# Reading a nanobody interface with agmatinase

The target is an agmatinase from Streptomycetaceae, possibly a single domain of it: MAISVQVRTFTGTTETTCTHPAVAAVCSRAANEKLPLLGLIDPYDDTVFNCSQLRALIPELRALANDSAADEAEAVRGILALTAQVERQPHRYLVFNGD

The starting binder is a 123-residue nanobody: EVQLVESGGGVVQPGGSLRLSCAASGFTFSNYELYWYRQAAGIERELIASIFIQGGTIYVDSVKGRFTISRDNSENTMYLQMNSLRAEDTGLYYCASAEKDIQFPGEDDIQYWGQGTLVTVSS

Co-folded model of the target and the binder:
Amino acid sequence: MAISVQVRTFTGTTETTCTHPAVAAVCSRAANEKLPLLGLIDPYDDTVFNCSQLRALIPELRALANDSAADEAEAVRGILALTAQVERQPHRYLVFNGD
Amino acid sequence: EVQLVESGGGVVQPGGSLRLSCAASGFTFSNYELYWYRQAAGIERELIASIFIQGGTIYVDSVKGRFTISRDNSENTMYLQMNSLRAEDTGLYYCASAEKDIQFPGEDDIQYWGQGTLVTVSS
């Protein structure tokens, strides 16, 4: 199962892509822990979060990183870099792109 | 003392290729997340690609599919293979490194910068 993480514009144009082999494991753990936002990611389709949702999403990501193997923590850092991009620019979305 | 030295820049026509190298001394690349930044005239320096310690990459979409970041830890060298170059790729290219950072690799989080190598794409 491969999941990439992207920043997309309002029109659907992808600006930045993070590809990390442990993203799928991060998402699987979020689902097993039933996290309110990260747990909703669909490994077979796109899951889209807007800027206002990031306020709740970022703490979920940090919590997963605190209790994770080095590769999952690194994947979370990659995702957090993209969340920072979504927060800095208007009309941007964080997208988990499932297979 | 840590030093990063970029090489491989030059003048190339649109559609051409260049391979940038970043050689490091004073530390072992295997413990560092590595980055390429680009600065075009009149704009702030921007991250264009990252490569992580455990695997994983970030690319801005304007270079994804055309540029490939890689590292050779045994030679303490990072590379940026740049294919299908366009005029908008013109700029000063910096390699950069920071030890693992749990939050965000912004410019303030970069521990070491190279001096930059100039890439000019013009007909």

Residues are numbered sequentially along each chain, without an antibody numbering scheme.

The site has two parts. One is a target strand, Glu15 to Thr19, flanked by loop residues Thr14, His20 and Pro21. The other is a helical surface that includes target Asp71, Glu74, Arg77, Gly78, Ala81 and Leu82. The nanobody's second binding loop, CDR2, spans both parts. Neighbouring framework residues follow the strand, while CDR1 and CDR3 meet the helical surface.

Each step compares one mutation with the current lead, the best design up to that point. All structures and binding outcomes here are computer predictions, with nothing measured at the bench.

## 1. F52Y

Q: Is F52Y predicted to be favourable or unfavourable for binding?

A: Strongly unfavourable. Phe52 in CDR2 rests against target His20, Glu74 and Gly78, and with tyrosine the model finds no reliable binding pose. The only addition is a hydroxyl, which may lack room or a hydrogen-bonding partner so close to the helix. The starting design remains the lead.

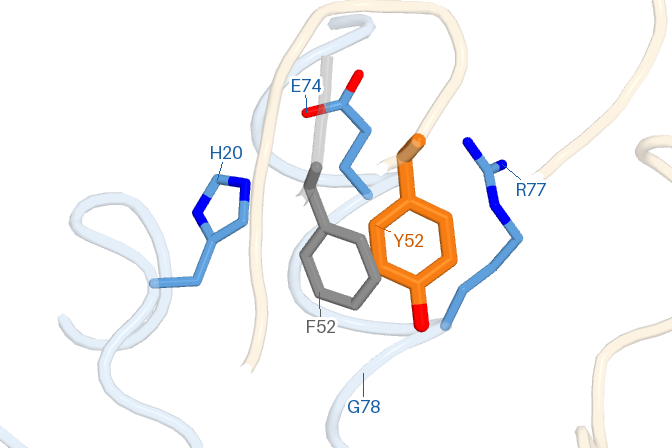
F52Y, with the old side chain gray, the new one orange, and target His20, Glu74, Arg77 and Gly78 blue. The close-ups each come from a single predicted structure, whose polar contacts are dashed; the text follows the consensus of the predictions, so the two can differ.

## 2. I58M

Q: In predicted binding, is I58M an improvement or a regression on the current lead?

A: A large regression. Ile58 in CDR2 touches target Cys18 and Leu82, bridging strand and helix. The methionine variant cannot be placed with confidence. Methionine is also hydrophobic, but its longer, more flexible chain probably fits this junction poorly.

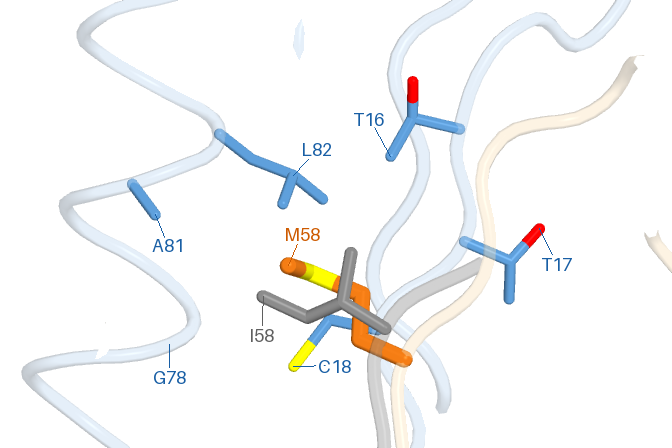
I58M, overlaid on the earlier pose, near target Cys18 and Leu82.

## 3. G56V

Q: Would G56V be expected to bind less well than the current lead?

A: Yes, far less well. Gly56 in CDR2 only grazes target Thr19, His20 and Pro21, yet valine leaves the binding pose uncertain. Glycine can matter without making much contact: it fits tight spaces and allows unusual backbone angles, and either could be at work here.

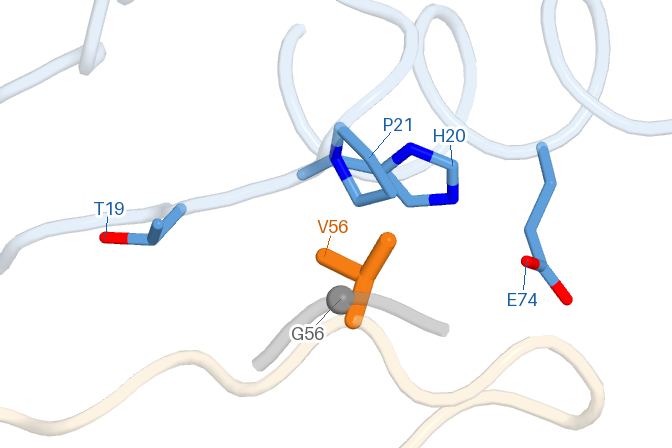
G56V, superimposed on the earlier pose, beside target Thr19, His20, Pro21 and Glu74.

## 4. Q54S

Q: Is Q54S expected to enhance or reduce affinity?

A: It is expected to reduce it sharply. Gln54 in CDR2 lies against target Asp71 and Glu74 and makes a backbone hydrogen bond to Glu74. No convincing complex emerges with serine, which is still polar but may be too short to cover this stretch of helix.

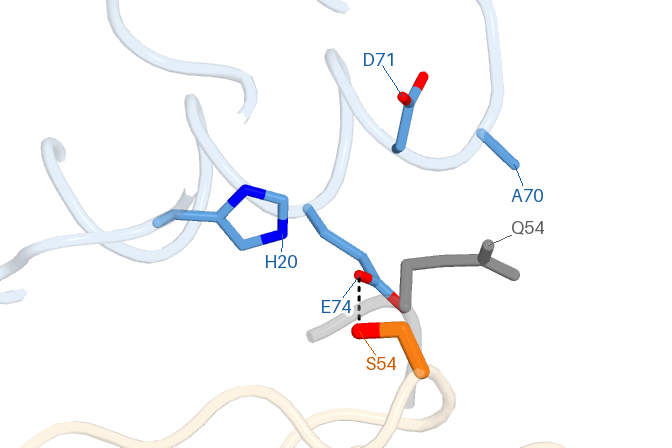
Q54S with target His20, Ala70, Asp71 and Glu74.

## 5. I58V

Q: Good or bad for predicted binding: I58V?

A: Very bad. Valine keeps the branching of the binder's Ile58 but has one carbon fewer, and the model no longer settles on a pose. That carbon may be needed to fill the space between target Cys18 and Leu82.

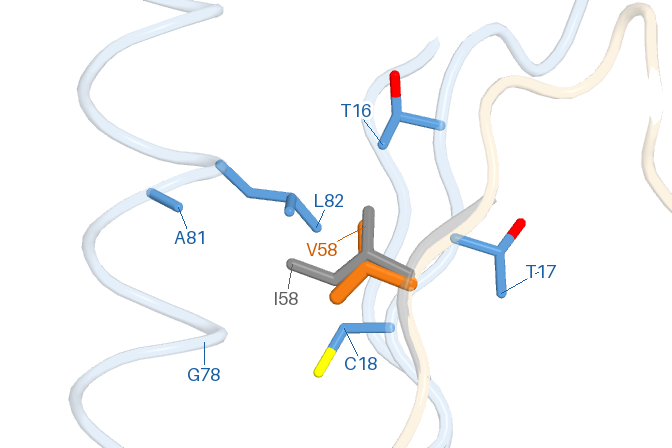
I58V with target Cys18, Gly78, Ala81 and Leu82.

## 6. T57P

Q: Does T57P strengthen the binder's modelled hold on the target?

A: No, predicted binding gets much weaker. Thr57 in CDR2 forms a backbone-to-backbone hydrogen bond with target Thr19, whereas the proline variant has no dependable pose. Proline lacks an amide hydrogen and restricts the backbone, so it probably disrupts pairing with the target strand.

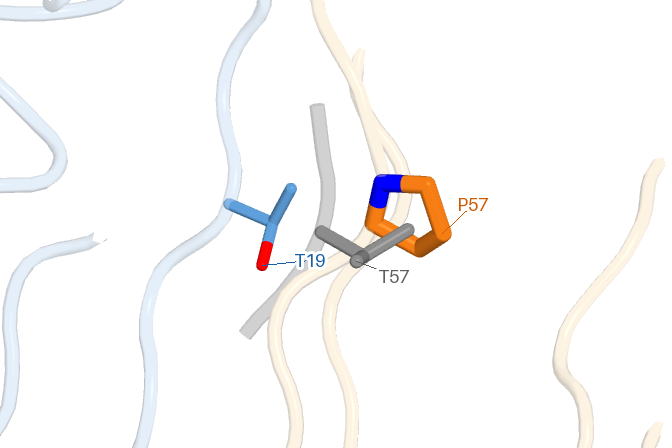
T57P, laid onto the earlier pose, beside target Thr19.

## 7. F52L

Q: Does the model find F52L favourable or unfavourable for binding?

A: Highly unfavourable. Leucine keeps binder position 52 hydrophobic but removes the ring that meets target His20, Glu74 and Gly78, and the placement becomes unreliable. A glycine leaves a shallow patch on a helix, which a flat ring plausibly covers better than a branched chain does.

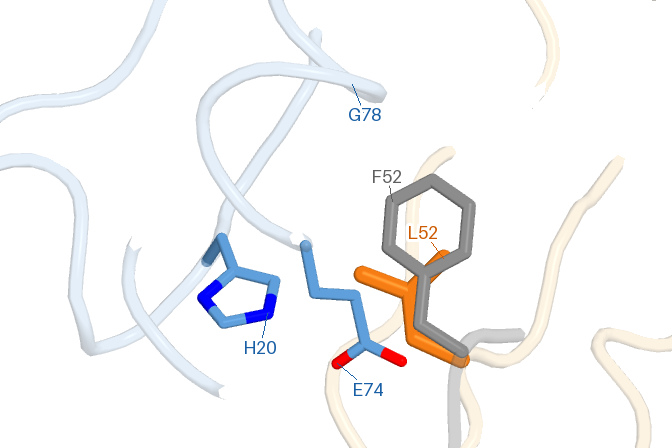
F52L, overlaid on the earlier pose, with target His20, Glu74 and Gly78.

## 8. I58F

Q: Is I58F an improvement or a regression in computed binding?

A: A steep regression. With phenylalanine in place of the binder's Ile58, no trustworthy complex is predicted. The ring is probably too bulky for the space beside target Cys18 and Leu82. Together with methionine and valine, it suggests that hydrophobicity is insufficient here without a matching shape.

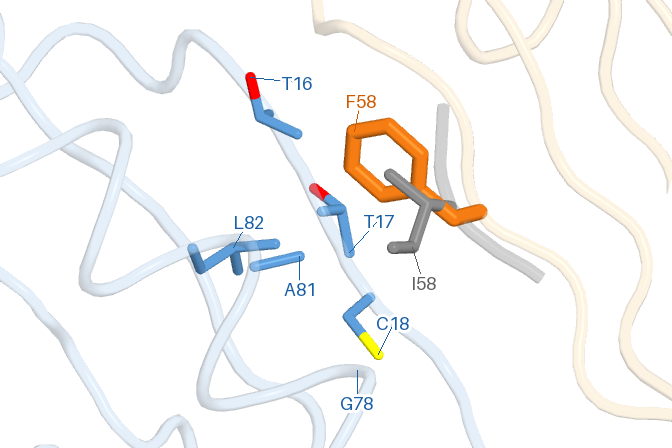
I58F, superimposed on the earlier pose, near target Cys18, Ala81 and Leu82.

## 9. G55V

Q: Would G55V bind less well than the current lead, according to the model?

A: Yes, less well, though the drop is smaller than in the preceding steps. Gly55 in CDR2 brushes target Pro21 and Glu74, and valine puts the pose in doubt. With so little direct contact to lose, a distorted loop is a reasonable guess.

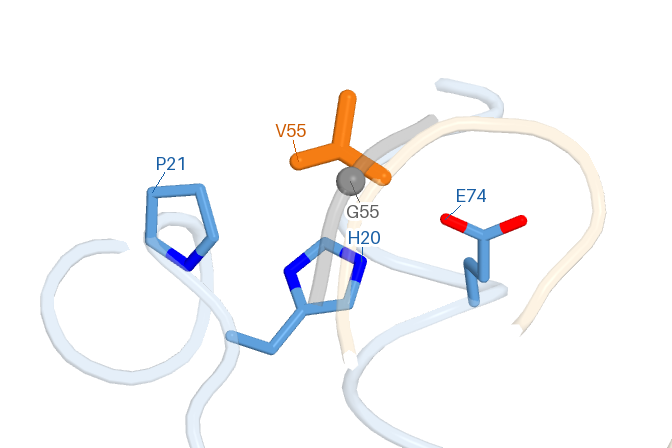
G55V with target His20, Pro21 and Glu74.

## 10. G56N

Q: Should we expect G56N to raise or lower affinity?

A: The prediction is much lower affinity. The light contacts of the binder's Gly56 with target Thr19, His20 and Pro21 give way to an unresolved pose. Asparagine can often adopt glycine-like backbone angles, so this result hints that space is also limiting.

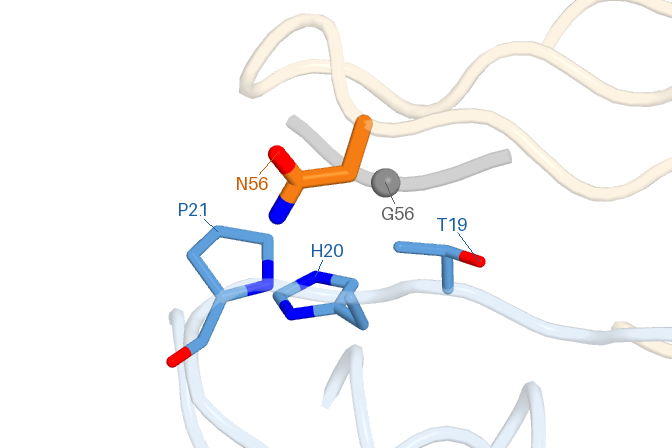
G56N, laid onto the earlier pose, beside target Thr19, His20 and Pro21.

## 11. T57L

Q: Good or bad for modelled binding: T57L?

A: Good, and this variant becomes the current lead. The binder's Leu57 keeps the backbone-to-backbone hydrogen bond that threonine makes with target Thr19, so the contacts do not explain the gain. The contrast with proline suggests that the side chain can vary provided the backbone can still pair.

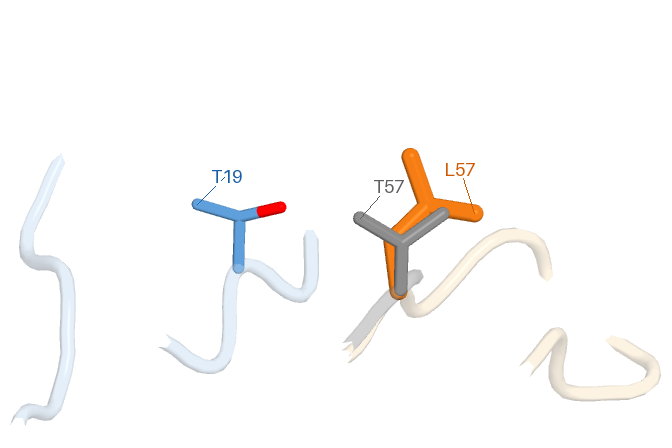
T57L beside target Thr19.

## 12. F52H

Q: Is F52H predicted to tighten the binder's grip?

A: No, it is predicted to loosen it greatly. In the current lead, Phe52 sits against target Glu74 and Gly78, while histidine yields no credible pose. Its ring is smaller and more polar. Alongside tyrosine and leucine, this points to a preference for a flat, nonpolar ring of phenylalanine's size.

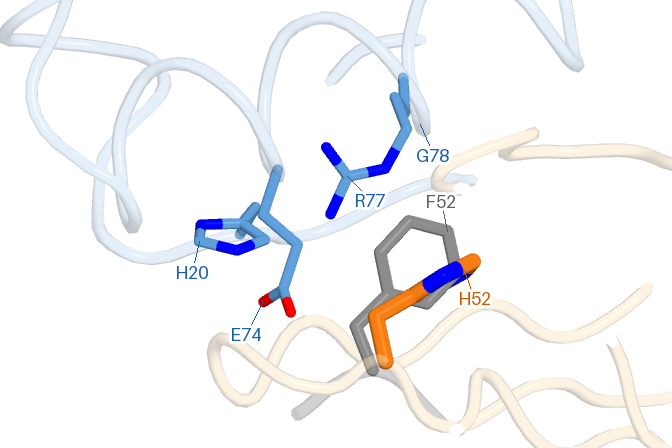
F52H, overlaid on the earlier pose, with target His20, Glu74, Arg77 and Gly78.

## 13. E33R

Q: Is E33R favourable or unfavourable for predicted binding?

A: Very unfavourable. Glu33 in CDR1 forms a salt bridge with target Arg77 but also lies near the like-charged target Glu74. With arginine, the binder has no reliable placement. Reversing the charge probably turns the salt bridge into a repulsion that outweighs any new attraction to Glu74.

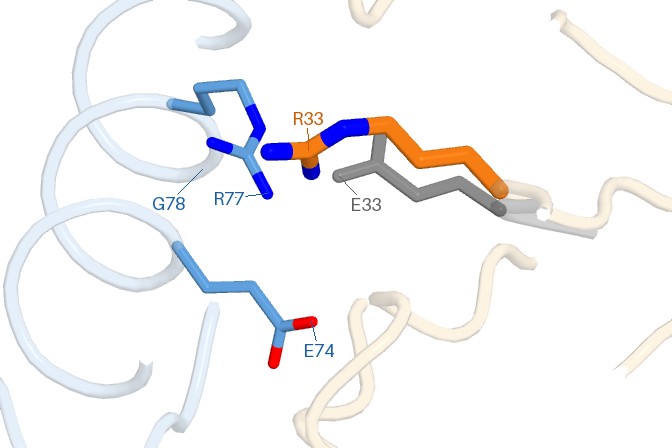
E33R, superimposed on the earlier pose, with target Glu74, Arg77 and Gly78.

## 14. K100A

Q: In modelled binding, is K100A an improvement or a regression on the current lead?

A: An improvement, and it is carried forward with T57L. Lys100 in CDR3 makes a backbone hydrogen bond to target Arg77, whereas Ala100 only skims that residue. Losing a bond cannot itself explain the gain, but removing a positive charge near Arg77 may ease repulsion.

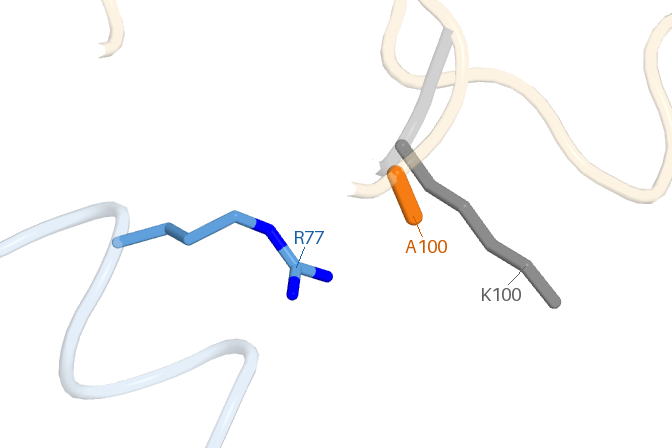
K100A beside target Arg77.

## 15. L57P

Q: Would L57P be predicted to bind less well than the current lead?

A: Yes, by a wide margin. The binder's Leu57 pairs through its backbone with target Thr19, and proline again leaves no clear binding mode. Whether it replaces threonine or leucine, the likely problem is a backbone that cannot pair with the strand.

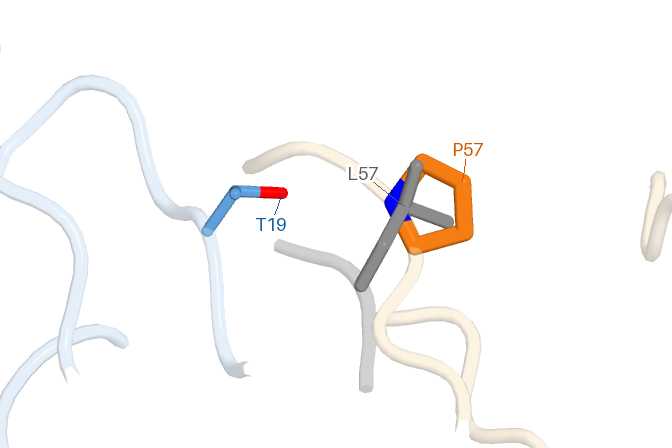
L57P, laid onto the earlier pose, next to target Thr19.

## 16. G56K

Q: Is G56K expected to be affinity-enhancing or affinity-reducing?

A: Expected to be strongly reducing. The binder's Gly56 now lightly touches target Glu74 as well as Thr19, His20 and Pro21. Lysine could in principle pair with that glutamate, but no well-defined complex results. Hydrophobic, polar and charged replacements all fare poorly, suggesting that the loop needs glycine's small size or flexibility.

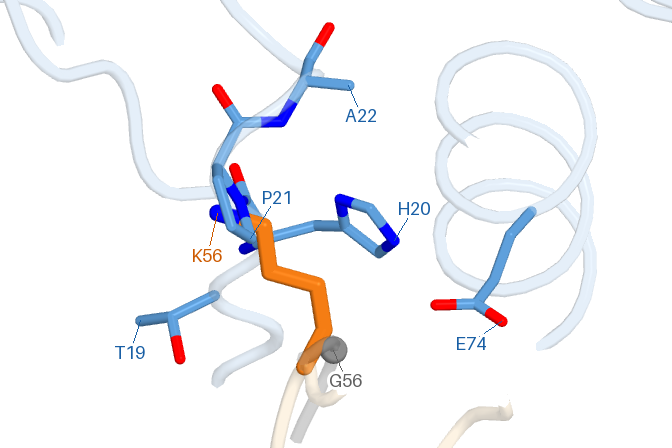
G56K, overlaid on the earlier pose, near target Thr19, His20, Pro21 and Glu74.

## 17. Q54L

Q: Good or bad for computed binding: Q54L?

A: Good, and it joins T57L+K100A in the current lead. The binder's Leu54 keeps glutamine's packing against target Asp71 and Glu74 and its backbone hydrogen bond to Glu74, and it also reaches target Ala70. Binder Gly55 and Gly56 gain backbone hydrogen bonds to Glu74 too.

Even acidic residues have nonpolar carbons for leucine to lean on. Given the result with serine, this position seems to reward enough bulk to cover the helix, which may in turn seat the loop around Glu74.

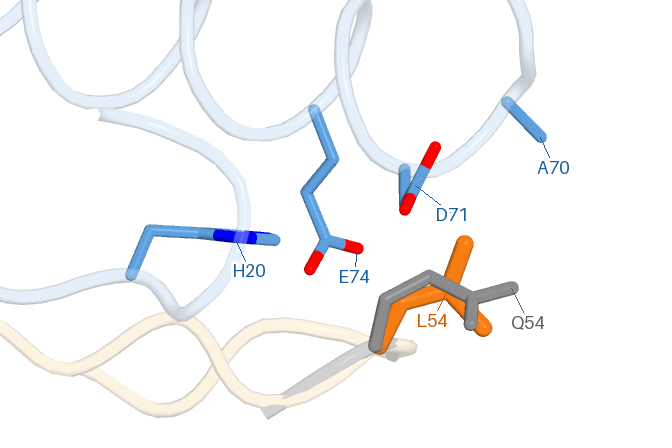
Q54L with target His20, Ala70, Asp71 and Glu74.

## 18. I102L

Q: Does I102L strengthen the binder's predicted hold?

A: No, predicted binding stays roughly where it is, and the lead keeps isoleucine. Ile102 in CDR3 rests on target Ala65, while leucine makes only glancing contact with target Arg62, Ala65, Ala73, Arg77 and Leu80. Exact shape appears to matter less at this spot.

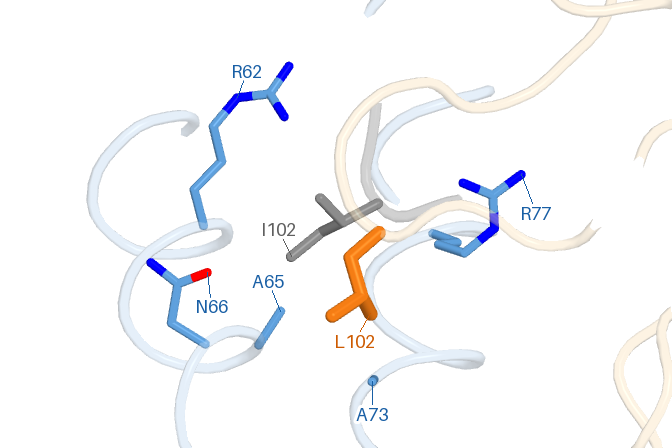
I102L with target Arg62, Ala65, Asn66, Ala73 and Arg77.

## 19. I58A

Q: Is I58A computed to be favourable or unfavourable for binding?

A: Strongly unfavourable, so the lead is unchanged. The binder's Ala58 still touches target Cys18 but loses isoleucine's contact with Leu82. Elsewhere, binder Phe52 loses its packing against target Arg77, and binder Gly55 and Gly56 lose their hydrogen bonds to target Glu74. Ile58 therefore seems to help position much of CDR2 against the helix.

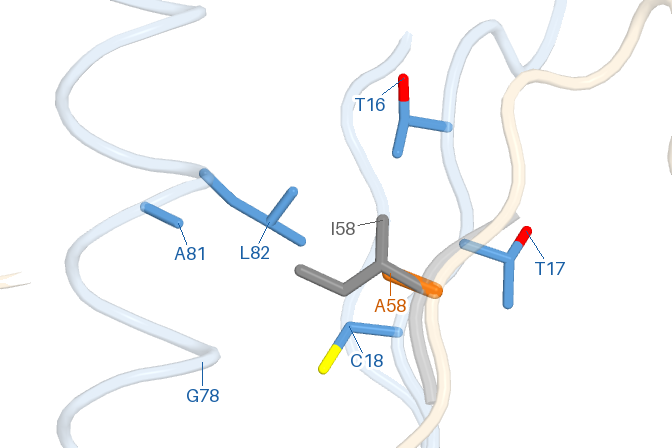
I58A with target Cys18, Gly78, Ala81 and Leu82.

## What this target wants from a binder

The best design of the series is T57L+K100A+Q54L, which ranks far above the start in predicted binding and has a confidently modelled interface.

Its sequence is: EVQLVESGGGVVQPGGSLRLSCAASGFTFSNYELYWYRQAAGIERELIASIFILGGLIYVDSVKGRFTISRDNSENTMYLQMNSLRAEDTGLYYCASAEADIQFPGEDDIQYWGQGTLVTVSS

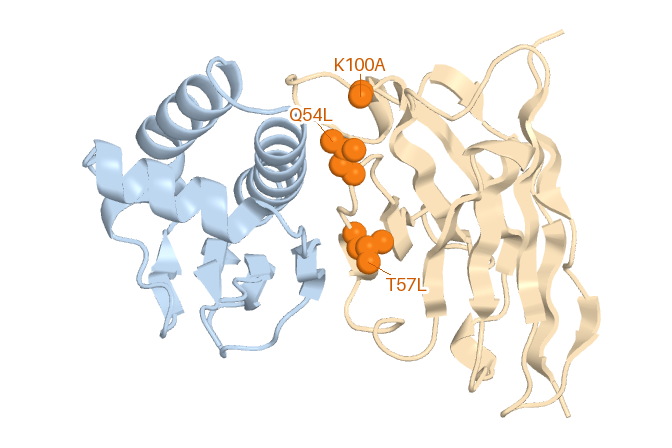
The final complex, with the target pale blue, the binder pale orange and the side chains changed by Q54L+T57L+K100A as orange spheres.

Along the target strand, the predictions favour backbone pairing: binder Leu57, Tyr59 and Asp61 bond to target Thr19, Thr17 and Glu15, respectively. Leucine is preferred to threonine at position 57, and proline is strongly disfavoured. At binder position 58, isoleucine bridges target Cys18 and Leu82 and outranks every smaller, longer or bulkier replacement tried.

On the helical surface, they favour phenylalanine at binder position 52, leucine at 54, and glycines at 55 and 56. This arrangement lets the backbone of residues 53 to 56 hydrogen-bond to target Glu74. Near target Arg77, they favour keeping the binder's Glu33 salt bridge and having alanine in place of lysine at position 100. Binder position 102 accepts isoleucine or leucine about equally.

The changes to avoid, on these predictions, are adding side chains to the two CDR2 glycines, shortening residue 54, reshaping Phe52 or Ile58, interrupting the paired strand with proline, and placing positive charge beside target Arg77.